# Fitting a nanobody to an exposed strand and its basic rim

How does a binder grip a site that mixes exposed backbone, nonpolar patches and flexible positive charges? The backbone needs precisely placed hydrogen bonds, the patches need covering, and the charges need partners or water. The target here, a group-specific protein from Bacillales, presents all three.

Target sequence, possibly one domain of the protein: MKFYIGSSFSNISQVRELAAFLKEQGFRQTYDWTSNSRAEDAEELRSIGEAEFAAVKEADFVVILLPAGKGSHIELGFALGFGKRVYLYAGEDLTDNPAEASTFYFLPQVIHLIGTFEELKKELIKRECRKESR

Starting nanobody: QVQLQESGGGLVQAGGSLRLSCAASGNTSSITSMGWYRQAPGKEREFVAAINRYGVTLYADSVKGRFTISRDNAKNTVYLQMNSLKPEDTAVYYCASDNGYYWGQGTQVTVSS

The predicted pose of the binder on its target:
């Protein structure tokens, strides 16, 4: 199983922690954008954008860690368009501040994982390692 | 663990109506959405309808205007009202949570001409 994690630069430590945890469970990360240095020109941005687009397309599931940046909101759109399993993580209920939430968070295709980061890790493995009854 | 129990399937004449129910039990507080898929003999399972805990609905194009999904949060139950049924709607209908993470055992719907 392959995964992609979207978020923001303010959440790099959480992104890396989740990625390390998932790799320990035998999952493969499609692209690690947290290892990028700051892009300095349009060609670097274009190259990163191409890698991120391909990585979302290759992934079996996508996890968006809120709060997320503009790029990760675009990646949410890619993931939905590709029909990927999409998990949206937040520490608190998404309706607590509806003026700050994207309307796309509330599409039925988006699975909400609300709670502590440790609860996220546990629930995500439970869902992605679980055998279906058929 | 979540258990999904469908009911309401059966035989109906074309143009008729059926109402399917799916009751969820167990650790239901973690469920974001519930919905219905269907599978006719020799065909792939296809999406029918979904509703999330906020009441937002999504329908397959083939059922828009004929089927209505609704939810009773107090009972952890979703309903699929199927009107103007056609023979092409004949299938096993599966309740699913969170886009197919949990599945029911399915209920047969047969629409005779």
């Amino acid at each position: 199983m392959k995964f992609y994690i979207g978020s923001s630069f303010s959440n790099i430590s959480q992104v890396r922690e989740l990625a390390a945890f998932l790799k320990e469970q035998g999952f493969r990360q499609t692209y690690d954008w947290t290892s990028n240095s700051r892009a300095e020109d349009a060609e670097e941005l274009r190259s990163i954008g191409e890698a991120e687009f391909a990585a979302v397309k290759e992934a079996d599931f996508v996890v968006i860690l809120l709060p997320a940046g503009k790029g990760s909101h675009i990646e949410l759109g890619f993931a939905l368009g590709f029909g990927k399993r999409v998990y949206l993580y937040a520490g608190e209920d998404l309706t607590d501040n509806p003026a700050e939430a994207s309307t796309f968070y509330f599409l039925p295709q988006v699975i909400h994982l609300i709670g502590t980061f440790e609860e996220l890790k546990k629930e995500l493995i439970k869902r992605e390692c679980r055998k279906e009854s058929r | 663990q979540v258990q999904l129990q469908e009911s309401g399937g059966g035989l109906v004449q074309a143009g008729g109506s059926l109402r399917l129910s799916c009751a969820a039990s167990g650790n239901t507080s973690s469920i974001t959405s519930m919905g219905w898929y269907r599978q006719a003999p020799g065909k792939e399972r296809e999406f029918v309808a979904a509703i999330n805990r906020y009441g937002v609905t999504l329908y397959a194009d083939s059922v828009k205007g004929r089927f209505t999904i609704s939810r009773d949060n107090a009972k952890n139950t979703v309903y699929l009202q199927m009107n103007s049924l056609k023979p092409e709607d004949t299938a096993v209908y599966y309740c699913a949570s969170d886009n197919g993470y949990y599945w029911g055992q399915g209920t047969q719907v047969t629409v005779s001409s």

Numbering is sequential along each chain and follows no antibody scheme. All structures and outcomes here are computed predictions, with nothing measured at the bench.

The site centers on target Pro108 and Gln109 in a loop and Ile111 and His112 in the following strand, with Lys126 and Arg127 on a nearby helix. The nanobody's CDR1 meets the strand, CDR2 covers the loop, and CDR3 reaches from loop to helix. Each variant makes substitutions in the current lead, initially the starting nanobody.

## 1. Positions 50, 99 and 101

Combining alanine 50 to serine, asparagine 99 to histidine and tyrosine 101 to phenylalanine reduces predicted binding. In the lead, Asn99 and Tyr101 hydrogen-bond to the backbone of target Gln109 and Lys126, respectively, while Ala50 only grazes target Pro108. The variant cannot be placed reliably, so the cause remains open, and the lead stands.

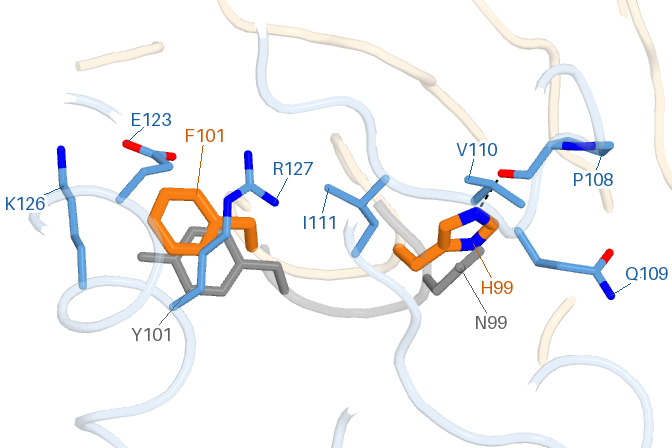
Tyrosine 101 to phenylalanine and asparagine 99 to histidine near target Gln109, Lys126 and Arg127, with old side chains gray, new ones orange and target residues blue. Each close-up shows one of several predicted models, with close polar atoms joined by dashes; the text goes by what most predictions agree on, which may be fewer bonds.

## 2. Position 101

Tyrosine 101 to arginine underperforms in silico and is dropped. The tyrosine ring lies against target Arg127, whereas the variant has no dependable pose. Repulsion from target Lys126 and Arg127 is a plausible reason.

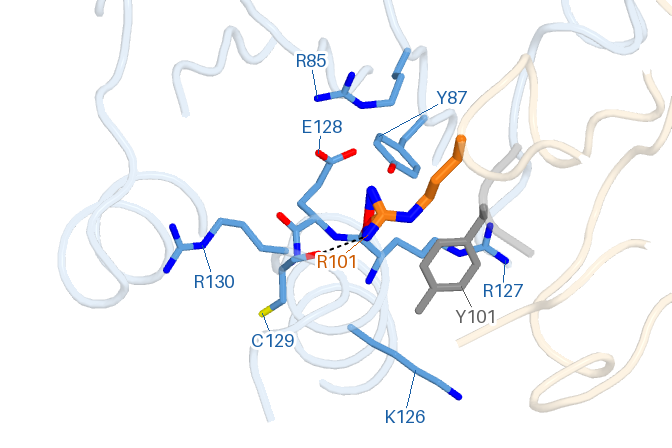
Tyrosine 101 to arginine, with target Arg85, Lys126 and Arg127.

## 3. Position 101

With tyrosine 101 to phenylalanine alone, predicted binding is essentially unchanged. Removing the hydroxyl ends the hydrogen bond to target Lys126, but the ring still rests on target Arg127. That bond therefore seems dispensable, and the first variant's loss probably involves its other substitutions. The lead keeps tyrosine.

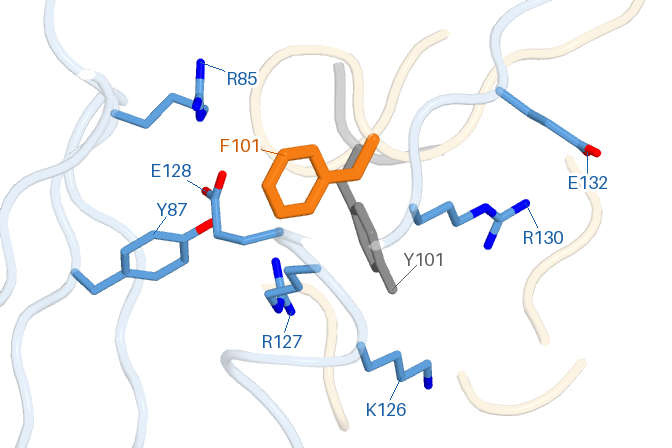
Tyrosine 101 to phenylalanine, with target Lys126 and Arg127.

## 4. Positions 30, 32 and 101

Serine 30 to isoleucine, threonine 32 to serine and tyrosine 101 to aspartate together give a poorer predicted binder. In the lead, the Ser30 backbone bonds to target Arg127, and Thr32 sits against the target strand. Aspartate might seem suited to the basic rim, but no convincing complex emerges to show what any substitution does. None is kept.

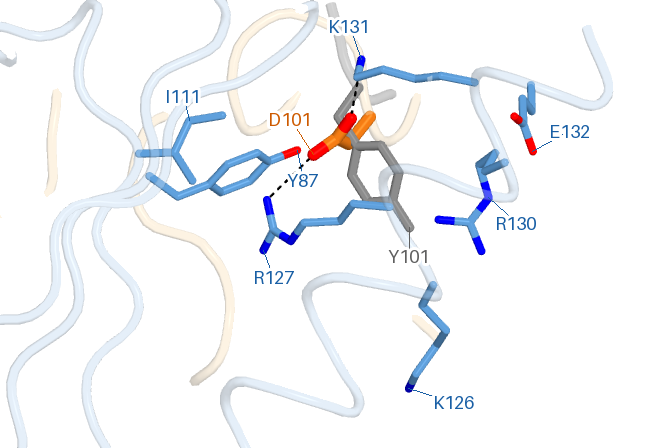
Tyrosine 101 to aspartate, with target Lys126, Arg127 and Arg130.

## 5. Position 102

Tyrosine 102 to glycine is computed to be favorable and enters the current lead. The tyrosine only brushes target Lys126 and Glu132, and glycine makes no lasting contact. Elsewhere, binder Asn99 gains a hydrogen bond to the backbone of target Pro108, while binder Tyr101 loses its bond to target Lys126. Glycine's flexibility may let CDR3 settle differently, an indirect way to change an interface.

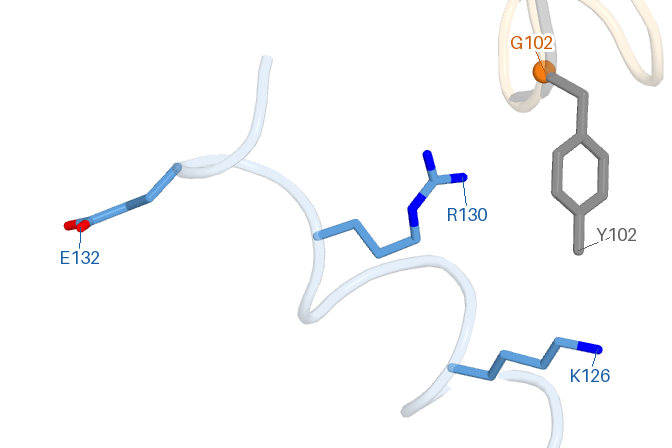
Tyrosine 102 to glycine, with target Lys126, Arg130 and Glu132.

## 6. Position 32

Threonine 32 to asparagine is predicted to be damaging, so threonine stays. It touches target Ile111 and His112 and hydrogen-bonds to the latter's backbone. The variant's placement is uncertain, but asparagine may hold its polar group at an unsuitable distance or angle for this strand.

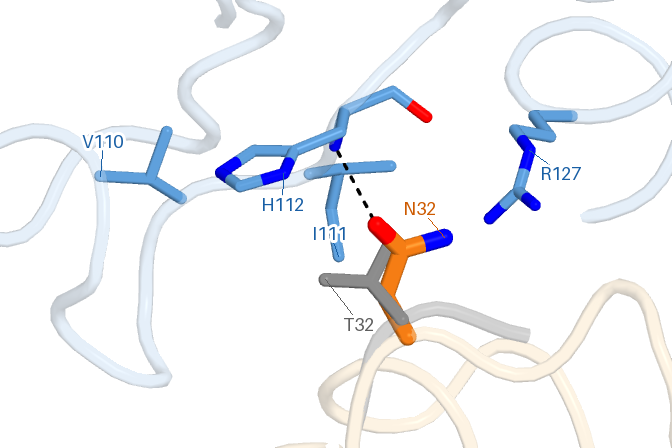
Threonine 32 to asparagine, with target Ile111 and His112.

## 7. Position 52

Asparagine 52 to tyrosine sharply reduces predicted binding and is discarded. This CDR2 asparagine hydrogen-bonds to the backbone of target Phe106. A bulky ring probably cannot preserve that bond without crowding the loop, though there is no reliable pose to confirm it.

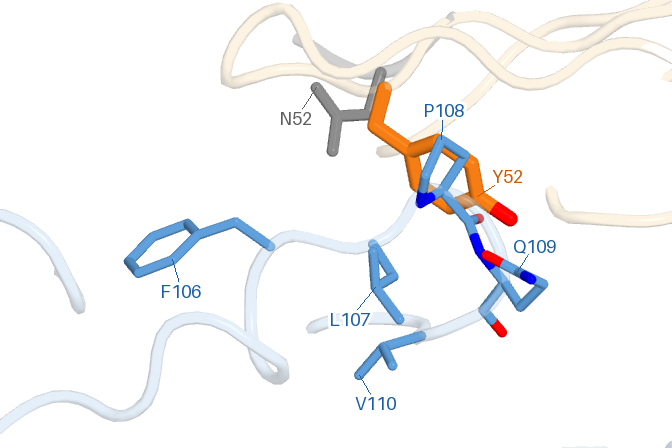
Asparagine 52 to tyrosine, overlaid on the earlier design's pose, with target Phe106 and Pro108.

## 8. Positions 33, 98 and 101

A variant with serine 33 to isoleucine, aspartate 98 to glutamate and tyrosine 101 to valine greatly underperforms in silico. In the lead, Asp98 forms a salt bridge with target Arg127, Ser33 lightly touches target Pro108 and Ile111, and Tyr101 lies against target Arg127 and Arg130. Added bulk or a displaced charge could be responsible, but the variant has no trustworthy pose and the effects cannot be separated. The lead is retained.

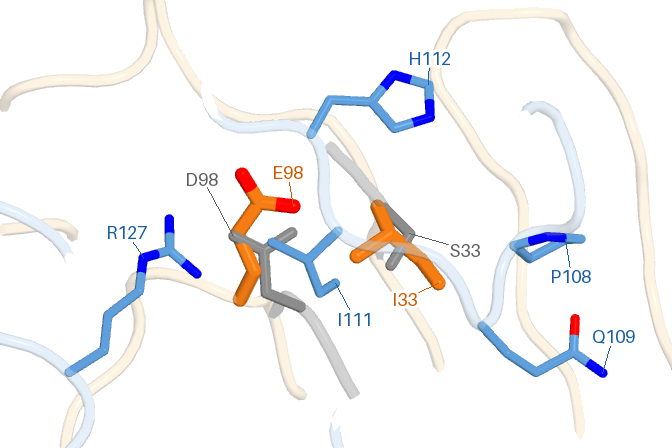
Aspartate 98 to glutamate and serine 33 to isoleucine, overlaid on the earlier design's pose, with target Pro108, Ile111 and Arg127.

## 9. Position 99

Asparagine 99 to phenylalanine is predicted to be advantageous and is carried forward. Hydrogen bonds to the backbone of target Pro108 and Gln109 give way to packing against the same residues. Aromatic rings pair well with proline, and covering this surface may be worth more than bonds that compete with water. Binder Arg45, in the framework, also no longer sits near the like charge of target Arg134.

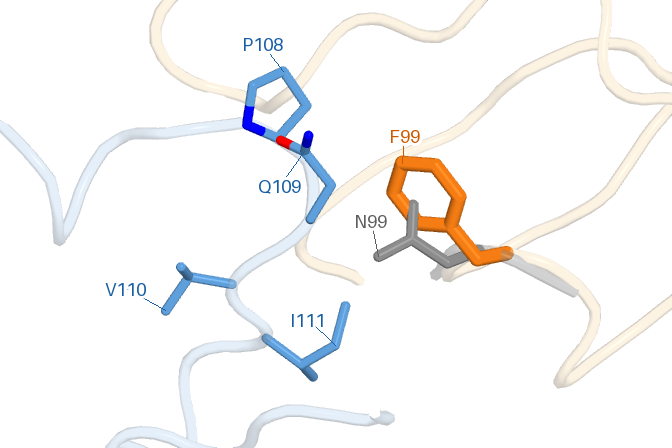
Asparagine 99 to phenylalanine, with target Pro108 and Gln109.

## 10. Position 32

Threonine 32 to glutamine is predicted to be tolerated, without a gain that would change the lead. Glutamine keeps the packing on target Ile111 and His112 and the backbone hydrogen bond, perhaps because it has reach that asparagine lacks. However, binder Ser33 loses its bond to target Pro108, and binder Tyr54 loses its contact with target Thr95 and its bond to target His112.

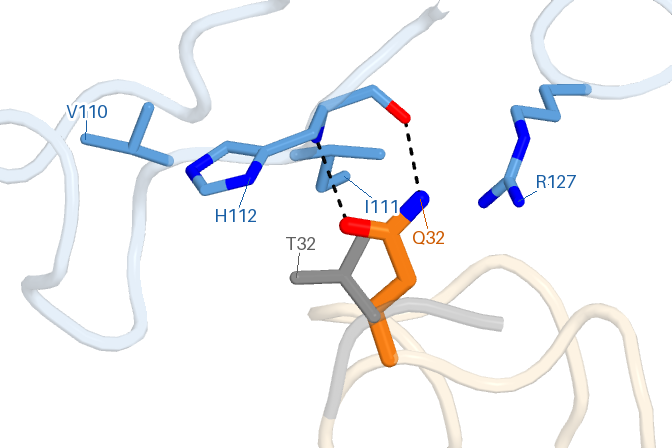
Threonine 32 to glutamine, with target Ile111 and His112.

## 11. Positions 28, 99 and 101

Together, threonine 28 to isoleucine, phenylalanine 99 to tryptophan and tyrosine 101 to threonine are computed to be highly unfavorable and are dropped. The lead's Thr28 makes no persistent contact, but Phe99 covers the target loop and Tyr101 the basic rim. Disturbing both may be too costly, although no credible pose shows how.

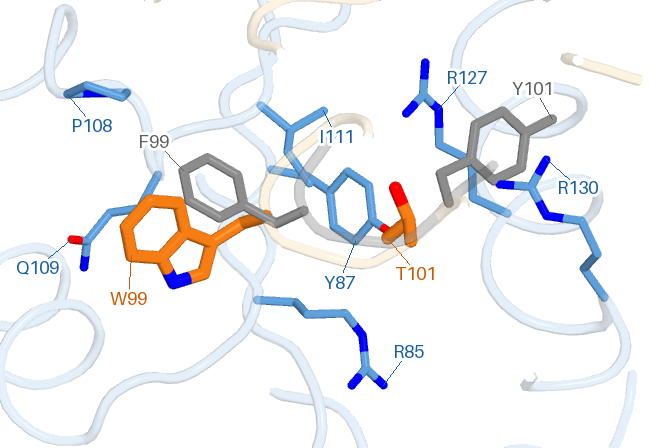
Tyrosine 101 to threonine and phenylalanine 99 to tryptophan, with target Pro108, Gln109 and Arg127.

## 12. Position 101

On its own, tyrosine 101 to threonine yields a poorer predicted binder. Tyrosine contacts target Lys126, Arg127 and Arg130, while threonine meets target Arg85 and Arg127 in a shifted pose. The binder's Phe99 backbone gains a bond to target Arg85, but binder Thr32 lets go of target His112, and binder Tyr54 of target Thr95. These distant losses may outweigh the gain, and the lead stays.

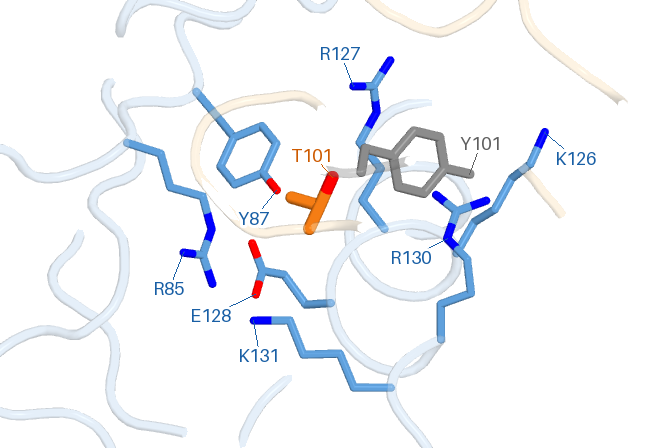
Tyrosine 101 to threonine, with target Arg85, Arg127 and Arg130.

## 13. Position 54

Tyrosine 54 to tryptophan leaves predicted binding about level and is not adopted. Either ring lies against target Thr95, Phe106 and His112, though tryptophan lacks the hydrogen bond to His112. Binder Tyr101 also stops packing against target Arg130. Aromatic coverage appears to matter more at position 54 than the hydroxyl.

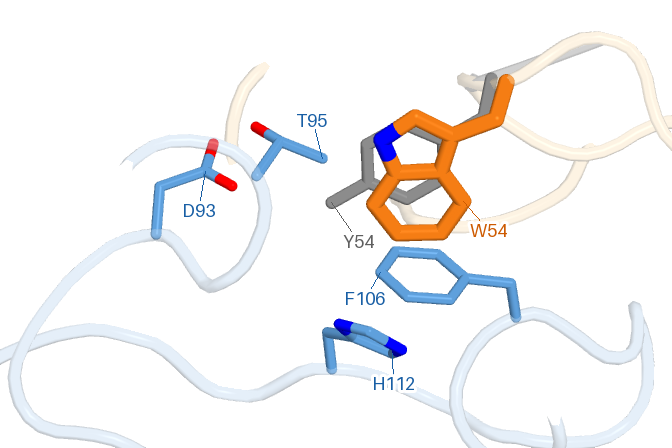
Tyrosine 54 to tryptophan, with target Thr95, Phe106 and His112.

## 14. Positions 32, 54 and 101

Combining threonine 32 to glutamine, tyrosine 54 to tryptophan and tyrosine 101 to valine greatly improves predicted binding, and this variant becomes the current lead. Binder Gln32 and Trp54 make the same contacts as when introduced singly. Val101 keeps the packing against target Arg127, gives up target Lys126 and Arg130, and bonds through its backbone to target Lys131. The pose shifts, and binder Phe99 adds packing and a backbone hydrogen bond with target Arg85.

Unlike variant 12, this one reaches Arg85 while holding on to the target strand, which may explain the difference. Valine is never tested alone, so the credit belongs to the combination.

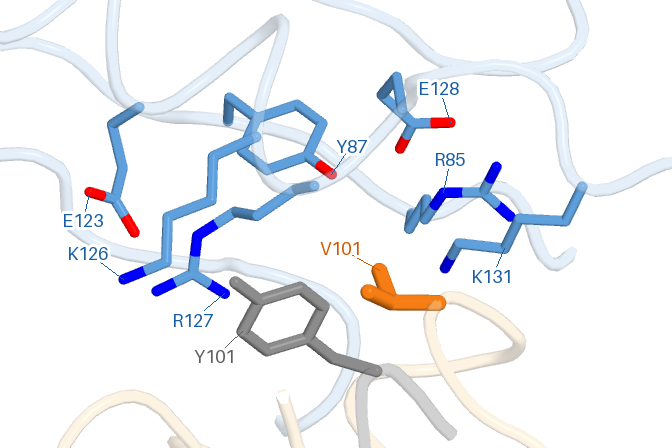
Tyrosine 101 to valine, with target Arg85, Arg127 and Lys131.

## 15. Positions 32, 54 and 99

Glutamine 32 to threonine, tryptophan 54 to tyrosine and phenylalanine 99 to asparagine produce a far poorer predicted binder, which is set aside. These reversions replace side chains lying on the target strand, Phe106, Pro108 and Arg85, and no dependable pose remains. Binder Val101 is still present, suggesting that it needs support from at least one of the replaced residues.

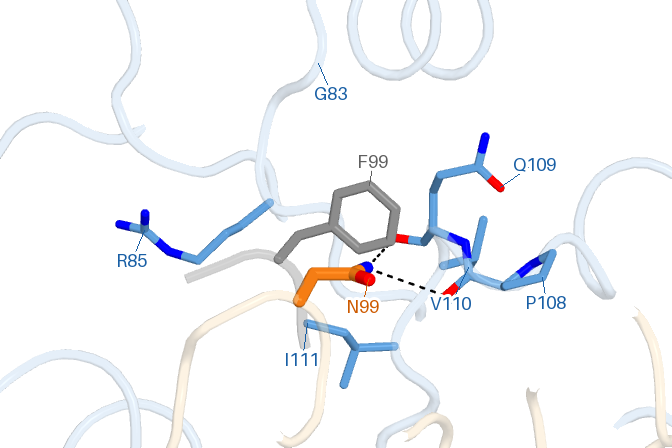
Phenylalanine 99 to asparagine, with target Arg85, Pro108 and Gln109.

## What this target asks of a binder

Variant 14 is the best overall, differing from the start by Gln32, Trp54, Phe99, Val101 and Gly102. It is a far better predicted binder than the starting nanobody, although confidence in its modelled interface is only moderate.

Final sequence: QVQLQESGGGLVQAGGSLRLSCAASGNTSSIQSMGWYRQAPGKEREFVAAINRWGVTLYADSVKGRFTISRDNAKNTVYLQMNSLKPEDTAVYYCASDFGVGWGQGTQVTVSS

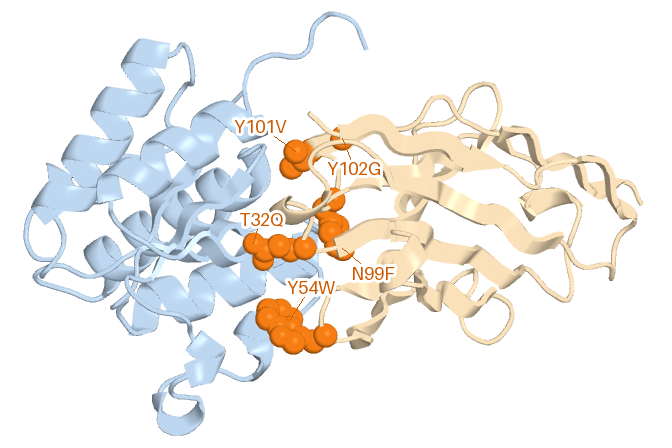
The whole final complex, with the target pale blue, the binder pale orange and side chains that differ from the start as orange spheres.

The predictions favor well-placed polar groups along the target's exposed backbone: binder Gln32 or Thr32 at target His112, Ser33 at target Pro108, and Asn52 at target Phe106. Around these, they favor an aromatic ring at binder position 54 and phenylalanine at 99, with binder Val56 and Leu58, never varied, also covering Pro108. Target Arg127 is held by the binder's Asp98 salt bridge, Ser30 backbone and residue 101. That last position accepts tyrosine or phenylalanine, or valine in the company of Gln32, Trp54 and Phe99, and glycine is preferred to tyrosine next door at 102.

In the binder, the predictions disfavor asparagine at 32, tyrosine's bulk at 52, and arginine or threonine at 101. Overall, they favor reaching toward target Arg85 while keeping the grip on the strand, even through substitutions that look neutral one at a time.